# Fitting a helical minibinder to a DUF402 protein

How could a small protein hold on to a surface made mostly of polar and charged side chains, with only a few greasy ones among them? Water already served those polar groups well, so a binder had to offer something in exchange for displacing it. That was the problem posed by this site on a DUF402 domain-containing protein from Bacillales.

The target sequence was: MIKLQALKYPDILHYEWEGECLERTDDGMLVWCKPGRKLVHHTKNKVYVMDRPSLEYFSFTEWFTAAMQIENGQIASYYCNVAMPATVHGNVVRFVDLDLDLVKKAESDWQVVDEDEFRDNSVTYQYPEELIHQAVSSLDSLRLKIANGEFPFDETLLRKYVEVVSQSNGNE

The starting design, a 64-residue minibinder, was: NRRERLRAELARLAERFRQFLEIYQRKLRRAEDEEEREDILEDFFRDAENFFANFARIIAELAQ

The predicted pose of the binder on its target:
Amino acid sequence: MIKLQALKYPDILHYEWEGECLERTDDGMLVWCKPGRKLVHHTKNKVYVMDRPSLEYFSFTEWFTAAMQIENGQIASYYCNVAMPATVHGNVVRFVDLDLDLVKKAESDWQVVDEDEFRDNSVTYQYPEELIHQAVSSLDSLRLKIANGEFPFDETLLRKYVEVVSQSNGNE
Amino acid sequence: NRRERLRAELARLAERFRQFLEIYQRKLRRAEDEEEREDILEDFFRDAENFFANFARIIAELAQ
């Protein structure tokens, strides 16, 4: 069981949830997040139950995460965060969320969201100038990765994992 | 020098704090009820703690 921690810059624990590691390489970790998992909001001291299963990728070398919601054995949507590369500490995967997001629902094109939040948070959490530049540059790199169909954005490459979790899941 | 660097850092932090206050002023103007207003103020105090910690660090270093 893997514990996932999203931080606000530089190291403020914000969200925590859990999943099962499906694959780990030097480049990243793919995690299966089951329906019914708890999402802990540490800042507000609240716990939510997340009913939609997701397949989540955490890059150790690039500046993004990707969450793929699974419905009826298919990827229904993508939610990608620009983030500092994730790090692993025992059974904990930790990443700093940098606010900028790329999202895609099945019926729409990719959209950049939360640019206003990025501007506000760069002030509130006092991002260094070079971190601001890196976050913006990483958004552009993520767009290119998506356009080029690089893992995890080629559904053909990802399909085997979707099929495995969907077939084994009598408990969803 | 070190004192000049610290004073420049302090000036930058002060300007970011001013912008931080403007962000929360905007959020409060947009609040639709008292519950939302209270939530925004709670966030404000929590977020301000980082600014105060950074101010305190720089002031302590300048006192050395």

Every structure and binding outcome here was a computer prediction, with nothing measured.

The site centered on the target's stretch from Asp120 to Tyr127, mostly helix running into loop, with Thr43, Lys44 and Lys46 nearby. The binder faced it with two helices. A script chose the mutations, and each variant was built on and compared with the current lead, initially the starting design.

## 1. Ile23Gln/Asp43Glu

With Ile23Gln/Asp43Glu, binding to the target dropped sharply, per the model. On the binder's first helix, Ile23 had packed against the target's Asp120 and Val123; on its second, Asp43 had formed a salt bridge with target Lys44. The variant could not be placed reliably, so its contacts were unknown. A polar amide may have suited the valine poorly, but the longer acid could also have been responsible.

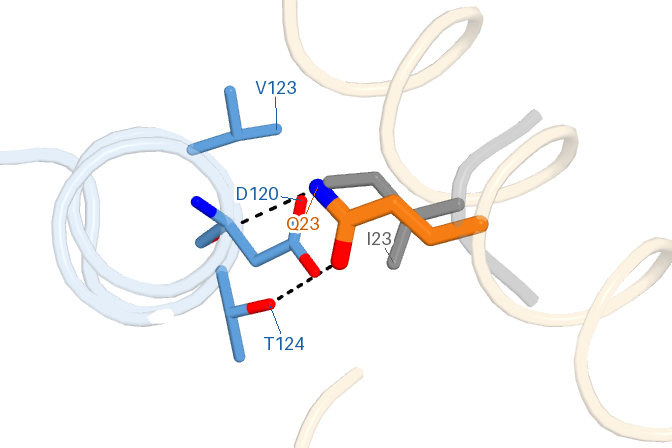
Ile23Gln is shown beside target Asp120, Val123 and Thr124, with the old side chain gray, the new one orange and target residues blue, as in all the close-ups. Only one of the repeated predictions is pictured each time, with dashes for its possible hydrogen bonds; only those that persist from model to model count as bonds in the text.

## 2. Arg46Ala/Asn54Gln

According to the prediction, Arg46Ala/Asn54Gln bound worse than the current lead. Both positions lay on the second helix. Alanine removed a positive charge near target Lys44, which might have helped, but also gave up packing against target Thr43. Gln54 kept the hydrogen bond to target Gln126. Elsewhere, the binder's Asp47 gained a hydrogen bond to target Tyr125, while its Arg16 lost those to the backbone of Gln126 and Tyr127.

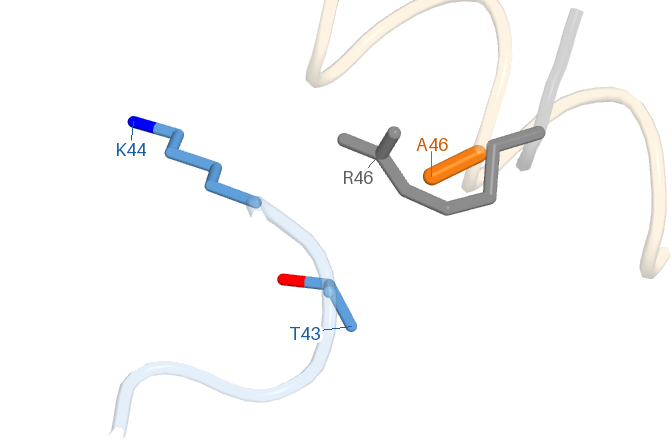
Arg46Ala is shown with target Thr43 and Lys44.

## 3. Lys27Phe/Phe51Trp

Against the current lead, Lys27Phe/Phe51Trp lost heavily on predicted affinity. Position 27, on the first helix, only grazed target Asp120 with either side chain. On the second helix, Phe51 had rested on target Thr124 and Gln126, whereas the larger tryptophan rested on Val123 and Gln126. The binder's Arg16 traded its hold on Gln126 and Tyr127 for packing against Val123, and its Glu35 gained a salt bridge to target Lys46. Neither mutation could be blamed alone.

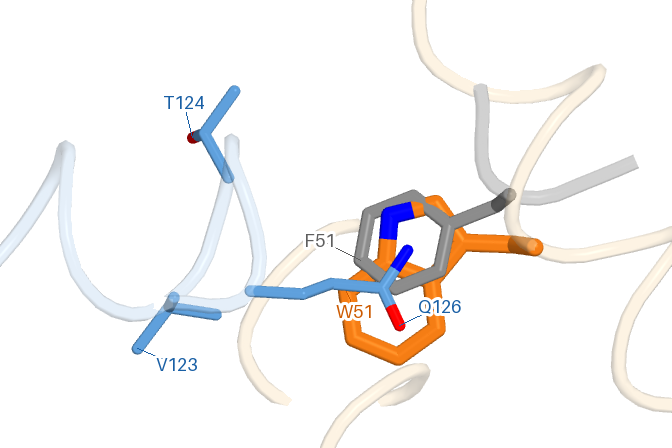
Phe51Trp is shown with target Val123, Thr124 and Gln126.

## 4. Ile40Val/Asp47Ile/Asn54Thr

The Ile40Val/Asp47Ile/Asn54Thr variant underperformed the current lead in modelled binding. Along the second helix, position 40 stayed clear of the target, and Ile47 extended the aspartate's packing from target Thr124 to Tyr125. Thr54, however, only brushed target Gln126, where asparagine had made a hydrogen bond. The binder's Asp43 also lost its salt bridge to Lys44, although its Glu35 gained one to target Lys46. The polar losses may have outweighed the gains.

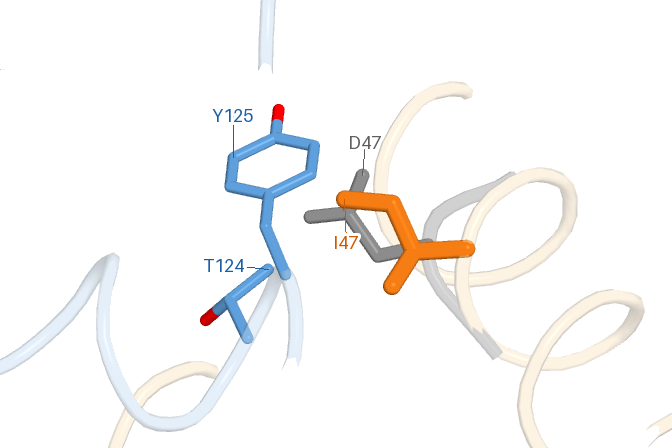
Asp47Ile is shown with target Thr124 and Tyr125.

## 5. Arg12Lys/Asp47Ile/Phe51Trp

With Arg12Lys/Asp47Ile/Phe51Trp, computed binding rose, and this variant became the current lead. The binder's position 12 made no lasting contact before or after. Ile47 again covered target Thr124 and Tyr125. Trp51 now packed against Val123, Thr124 and Gln126 and hydrogen-bonded to the Thr124 backbone, something a phenylalanine ring, lacking the indole NH, could not do.

The gain came even though the binder's Arg16 let go of Gln126 and Tyr127. Both Ile47 and Trp51 had appeared in losing variants, so their value seemed to depend on the mutations around them.

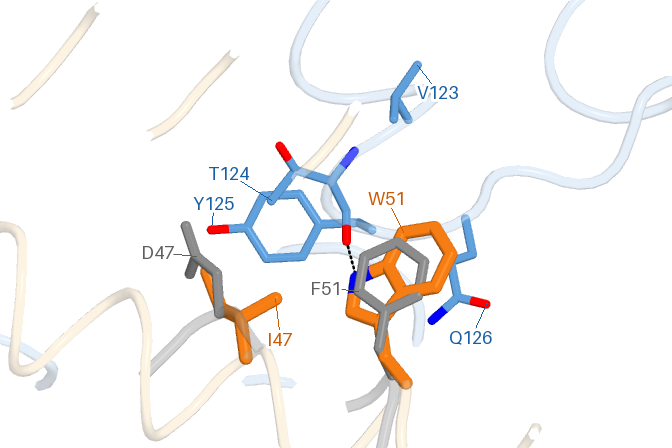
Phe51Trp and Asp47Ile are shown with target Val123, Thr124, Tyr125 and Gln126.

## 6. Phe52Met/Asn54Thr

The prediction had Phe52Met/Asn54Thr binding better than the current lead, and both mutations were carried forward. Neither residue at position 52 engaged the target. This time Thr54 preserved the hydrogen bond to target Gln126, while the binder's Trp51 lost its packing against Thr124. The contacts did not explain the gain, which might have come from a subtle adjustment of the second helix.

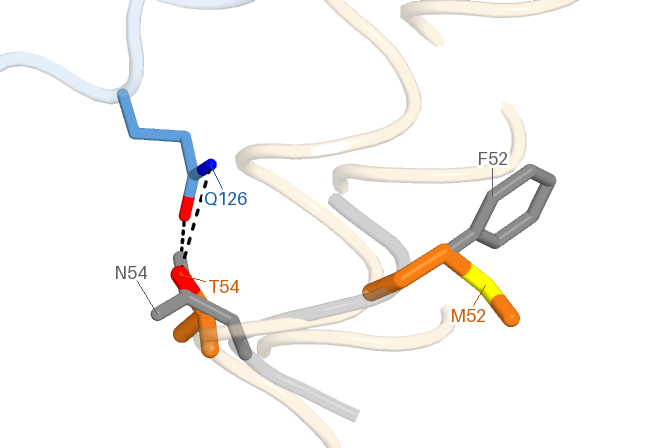
Asn54Thr and Phe52Met are shown with target Gln126.

## 7. Arg16Phe/Thr54His

Arg16Phe/Thr54His lost to the current lead by a wide margin in predicted affinity. On the first helix, Arg16 had been only skimming target Ser122 and Val123, and phenylalanine skimmed Val123 alone. His54 gave up the hydrogen bond to target Gln126, and the binder's Asp39 came to rest against Lys44. Two flexible or compact polar side chains had become rigid rings, perhaps a poor fit for this polar end of the site.

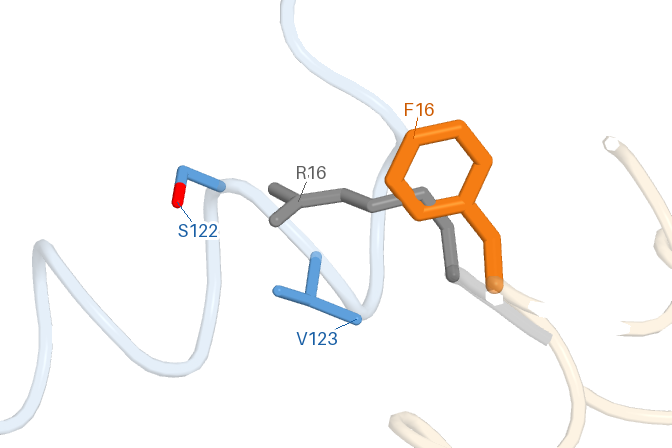
Arg16Phe is shown with target Ser122 and Val123.

## 8. Arg26Met/Ile47Val

Modelled binding for Arg26Met/Ile47Val fell short of the current lead. Arg26, on the first helix, had formed a salt bridge with target Asp120, and the uncharged methionine found no partner. Val47 still packed against target Thr124 and Tyr125. The missing charge pair was the more visible explanation, though valine's smaller surface might also have cost something.

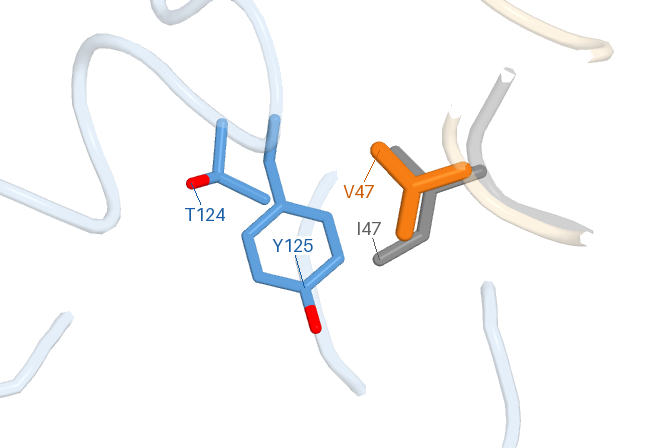
Ile47Val is shown with target Thr124 and Tyr125.

## 9. Gln19Lys/Asn50Arg

With Gln19Lys/Asn50Arg, binding held about steady, per the model, and the current lead stayed. Position 19, on the first helix, remained at the fringe of target Val123. On the second, Asn50 had lightly touched target Ile12 and Gln126, whereas arginine packed against Ile12 and formed a salt bridge with target Asp11. An exposed salt bridge could easily have repaid little more than the water it displaced.

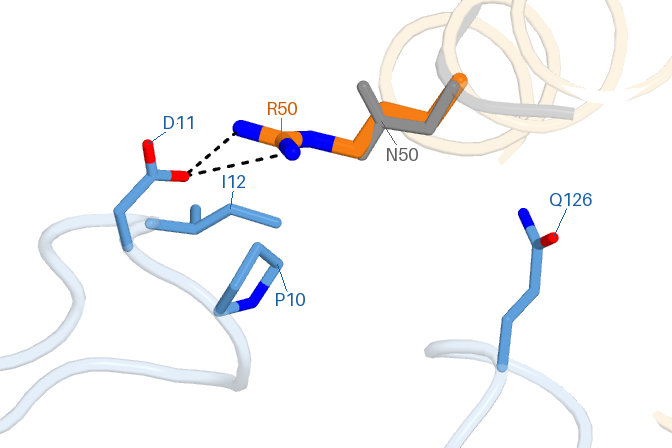
Asn50Arg is shown with target Pro10, Asp11, Ile12 and Gln126.

## 10. Glu42Met/Ile47Glu/Asn50Val

According to the prediction, Glu42Met/Ile47Glu/Asn50Val bound much like the current lead, which was retained. The binder's position 42 stayed off the target, and its Val50 kept only a glancing contact with Gln126. Glu47 packed against target Thr124 and Tyr125 just as isoleucine had, presumably through its methylene groups. Position 47 therefore did not seem to require a strictly hydrophobic residue.

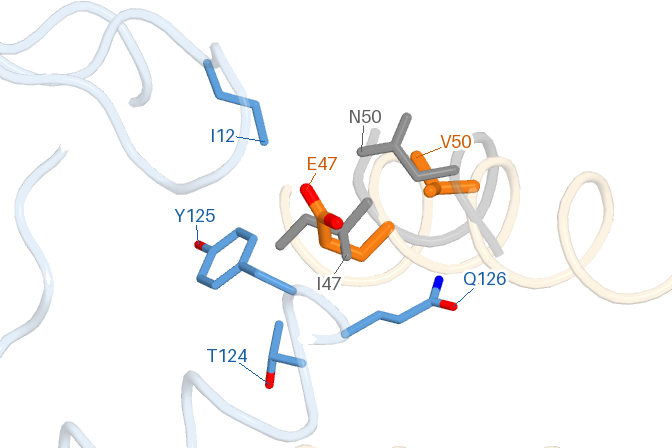
Ile47Glu and Asn50Val are shown with target Ile12, Thr124, Tyr125 and Gln126.

## 11. Arg16Gln/Arg26Tyr/Trp51Thr

Against the current lead, Arg16Gln/Arg26Tyr/Trp51Thr lost badly on computed affinity. No trustworthy bound arrangement emerged. The mutations removed the arginine near target Ser122 and Val123, the charge paired with Asp120, and the indole that had lain on Val123 and Gln126 while bonding to the Thr124 backbone. Threonine was probably too small to stand in for that ring, but the three effects could not be separated.

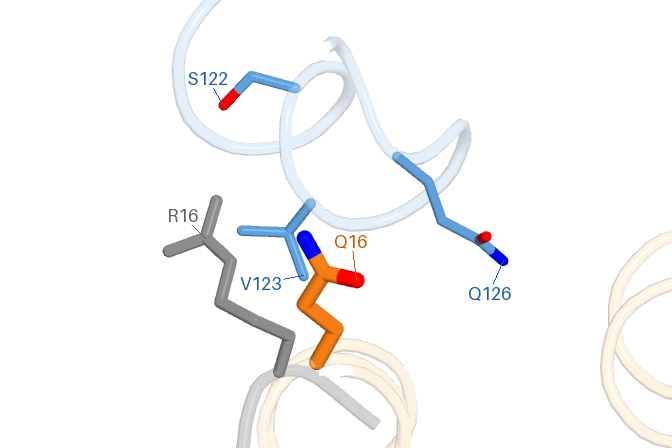
Arg16Gln is shown with target Ser122, Val123 and Gln126.

## 12. Leu13Ile/Phe20Tyr/Arg26Phe/Arg46Val

The Leu13Ile/Phe20Tyr/Arg26Phe/Arg46Val variant greatly underperformed the current lead in predicted binding. On the first helix, Tyr20 packed against target Thr124 as phenylalanine had, but Phe26 could not replace the salt bridge to Asp120. The binder's positions 13 and 46 lost faint contacts with target Gln126 and Thr43, respectively, and its Asp39 settled against Lys44. The broken salt bridge was again a suspect, although the added hydroxyl might have been unwelcome too.

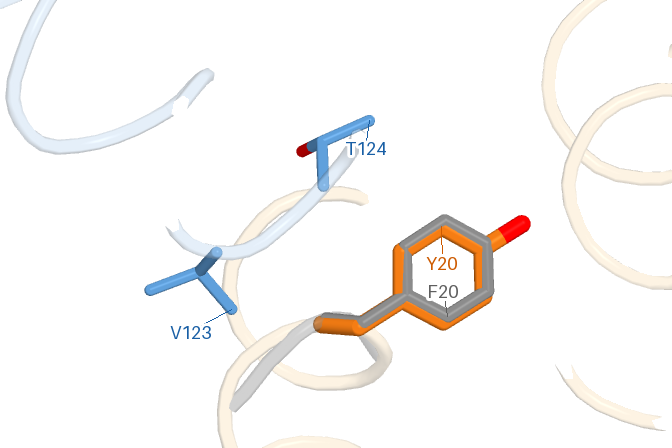
Phe20Tyr is shown with target Val123 and Thr124.

## 13. Asn50Lys/Met52Leu

With Asn50Lys/Met52Leu, modelled binding was essentially level, and neither mutation was kept. Lys50 packed against target Ile12, which asparagine had only brushed, while Leu52, like methionine, stayed out of the interface. Arginine, valine and lysine had now all appeared at the binder's position 50 in tied variants, suggesting a permissive edge position.

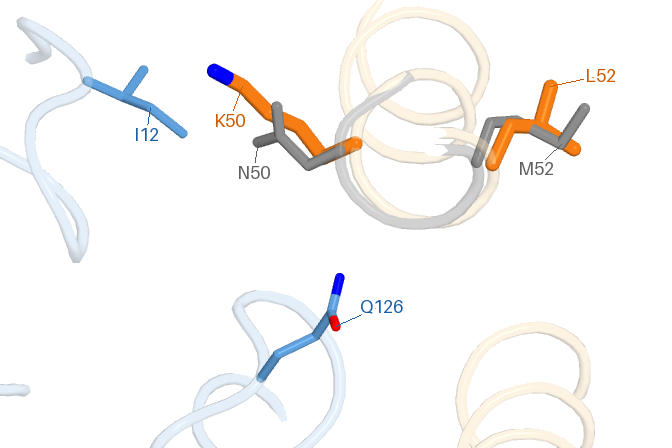
Asn50Lys and Met52Leu are shown with target Ile12 and Gln126.

## 14. Phe20Leu/Arg26Leu/Thr54Ser

The model predicted weaker binding for Phe20Leu/Arg26Leu/Thr54Ser than for the current lead. Leu20 still lay against target Thr124, and Ser54 kept a hydroxyl and the hydrogen bond to target Gln126. The clear casualty was the salt bridge to Asp120, which Leu26 could not make. That matched the earlier replacements of Arg26, though the smaller side chains at 20 and 54 may have contributed.

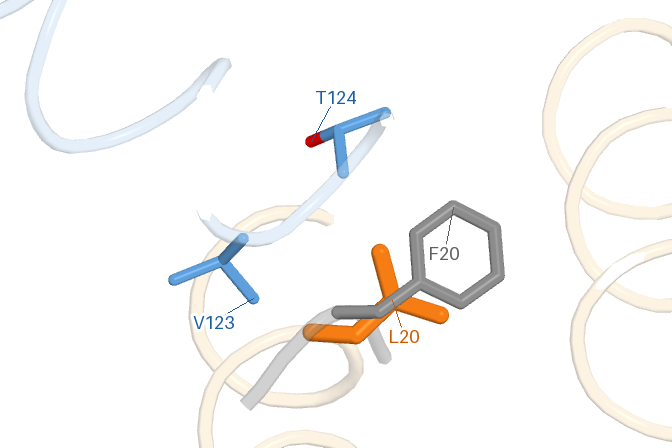
Phe20Leu is shown with target Val123 and Thr124.

## 15. Ile23Leu/Glu35Thr/Asp39Glu/Glu42Met

Ile23Leu/Glu35Thr/Asp39Glu/Glu42Met trailed the current lead by a long way in predicted affinity. Leu23 kept contact with target Asp120 but lost Val123, and the binder's nearby Arg26 lost its salt bridge without being mutated. On the second helix, Thr35 gave up the salt bridge to target Lys46, position 39 still only grazed Lys44, and position 42 remained unengaged. Isoleucine's branched shape may have helped seat the first helix, but the loss of Glu35 confounded that reading.

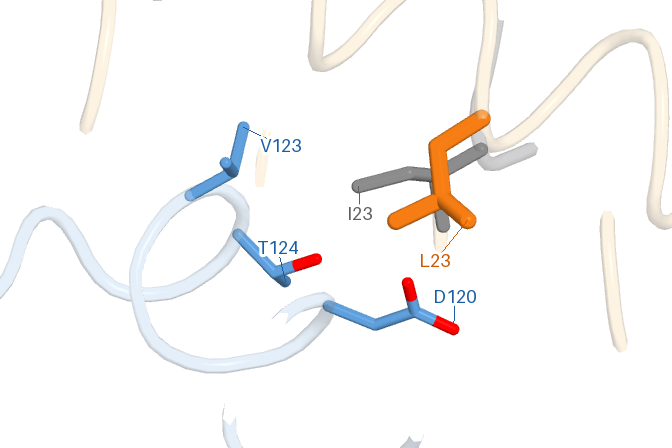
Ile23Leu is shown with target Asp120, Val123 and Thr124.

## 16. Leu13Asp/Arg26Asn/Ile47Met/Thr54Val

Computed binding for Leu13Asp/Arg26Asn/Ile47Met/Thr54Val was far below that of the current lead. Met47 maintained the packing against target Thr124 and Tyr125, but Asp13 drew away from Gln126 and Asn26 no longer engaged Asp120. Val54, shaped like threonine but without the hydroxyl, could not hydrogen-bond to Gln126. The binder's Trp51 also lost its bond to the Thr124 backbone. These polar losses plausibly added up.

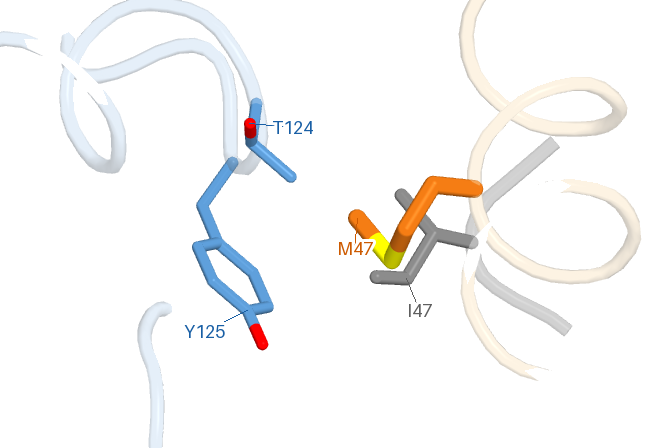
Ile47Met is shown with target Thr124 and Tyr125.

## 17. Ile23Glu/Tyr24His/Thr54Ile

With Ile23Glu/Tyr24His/Thr54Ile, binding fell steeply, per the model, and the variant's position on the target was too uncertain to read contacts from. In the lead's arrangement, Glu23 would have put a negative charge beside target Asp120 and Val123, and Ile54 would have offered Gln126 no hydrogen bond. The binder's Tyr24 had been only marginally in contact with Thr124. Charge repulsion was a reasonable but unproven contributor.

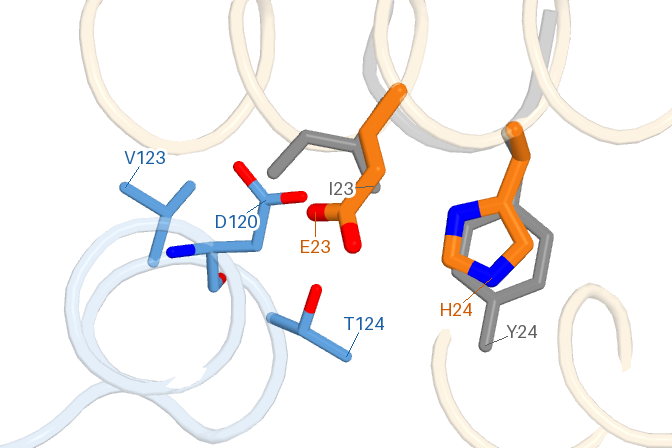
Ile23Glu and Tyr24His are shown with target Asp120, Val123 and Thr124, with the variant laid onto the earlier design's pose.

## 18. Gln19Arg/Asp39Glu/Ile47Val/Thr54Asn

According to the prediction, Gln19Arg/Asp39Glu/Ile47Val/Thr54Asn bound less well than the current lead. Yet Arg19 packed more fully against target Val123, Glu39 packed against Lys44 and formed a salt bridge with target Lys46, and Asn54 kept the hydrogen bond to Gln126. The visible loss was at the binder's position 47, where valine touched Thr124 but no longer Tyr125. That packing may have mattered more than the additions at the rim.

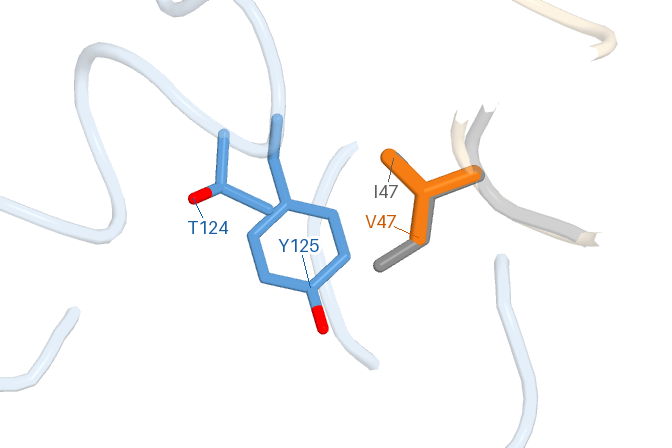
Ile47Val is shown with target Thr124 and Tyr125.

## 19. Asn1Ser/Arg7Leu/Leu13Thr/Glu42Asp

Against the current lead, Asn1Ser/Arg7Leu/Leu13Thr/Glu42Asp won on predicted affinity and was carried forward. The binder's position 1 at the amino terminus, 7 on the first helix and 42 on the second made no persistent contact before or after. Thr13 merely gave up leucine's light touch on target Gln126. The contacts did not account for the improvement, so an indirect effect on the helices remained only a guess.

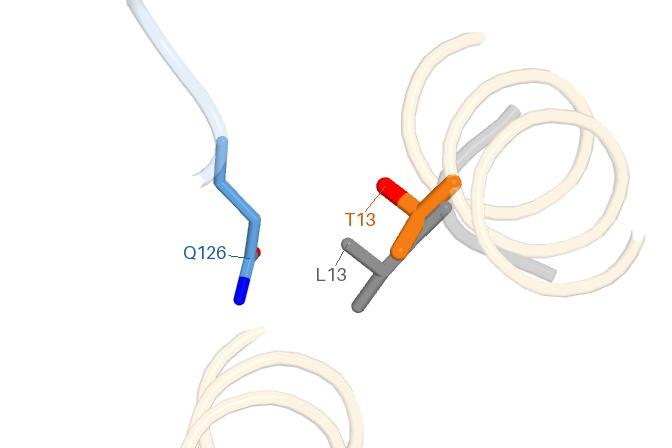
Leu13Thr is shown with target Gln126.

## What this target wanted

Variant 19 was the best design overall, combining its own mutations with those of variants 5 and 6. It was predicted to bind far better than the starting design, with a confidently modelled interface.

Its sequence was: SRRERLLAELAKTAERFRQFLEIYQRKLRRAEDEEEREDILDDFFRIAENWMATFARIIAELAQ

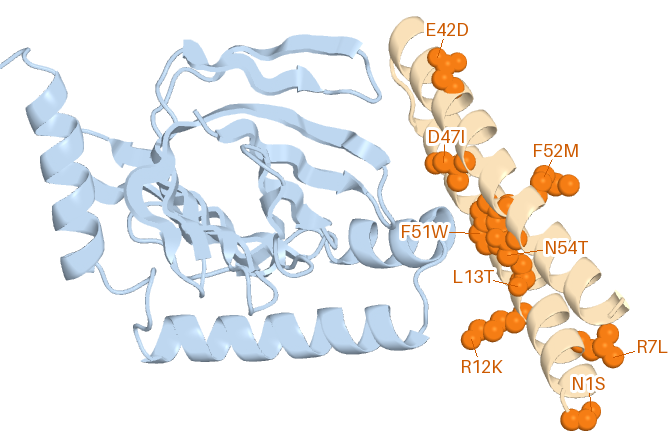
The whole final complex is shown with the target pale blue, the binder pale orange and the side chains that differ from the start as orange spheres.

Because the mutations always came in groups, the preferences at individual positions were inferences. On the binder's first helix, the predictions favored Phe20 against target Thr124, a branched hydrophobic Ile23 against Asp120 and Val123, and a long, positive Arg26 paired with Asp120. Arg16 ended up packing against Gln126 and hydrogen-bonding to the backbone of Ser122 and Tyr127, though its contacts had shifted along the way.

On the second helix, they favored Trp51, whose broad ring covered target Val123 and Gln126 while hydrogen-bonding to the Thr124 backbone. Position 47 did best with enough reach to cover Thr124 and Tyr125, as isoleucine had, and glutamate seemed tolerable there. Position 54 favored a small hydrogen-bonding partner for Gln126, with threonine in the best design, and the acidic Glu35 paired with target Lys46.

The changes to avoid were those that recurred in variants predicted to bind worse: replacing Ile23, even with leucine; removing the arginine at 16 or 26; shortening position 47 to valine; and putting a purely hydrophobic residue at 54. Extra rim contacts from positions 19, 39 and 50 brought no net predicted gain in the combinations tried. Overall, the predictions favored close packing around target Val123 and Thr124, flanked by polar partners for Asp120 and Gln126.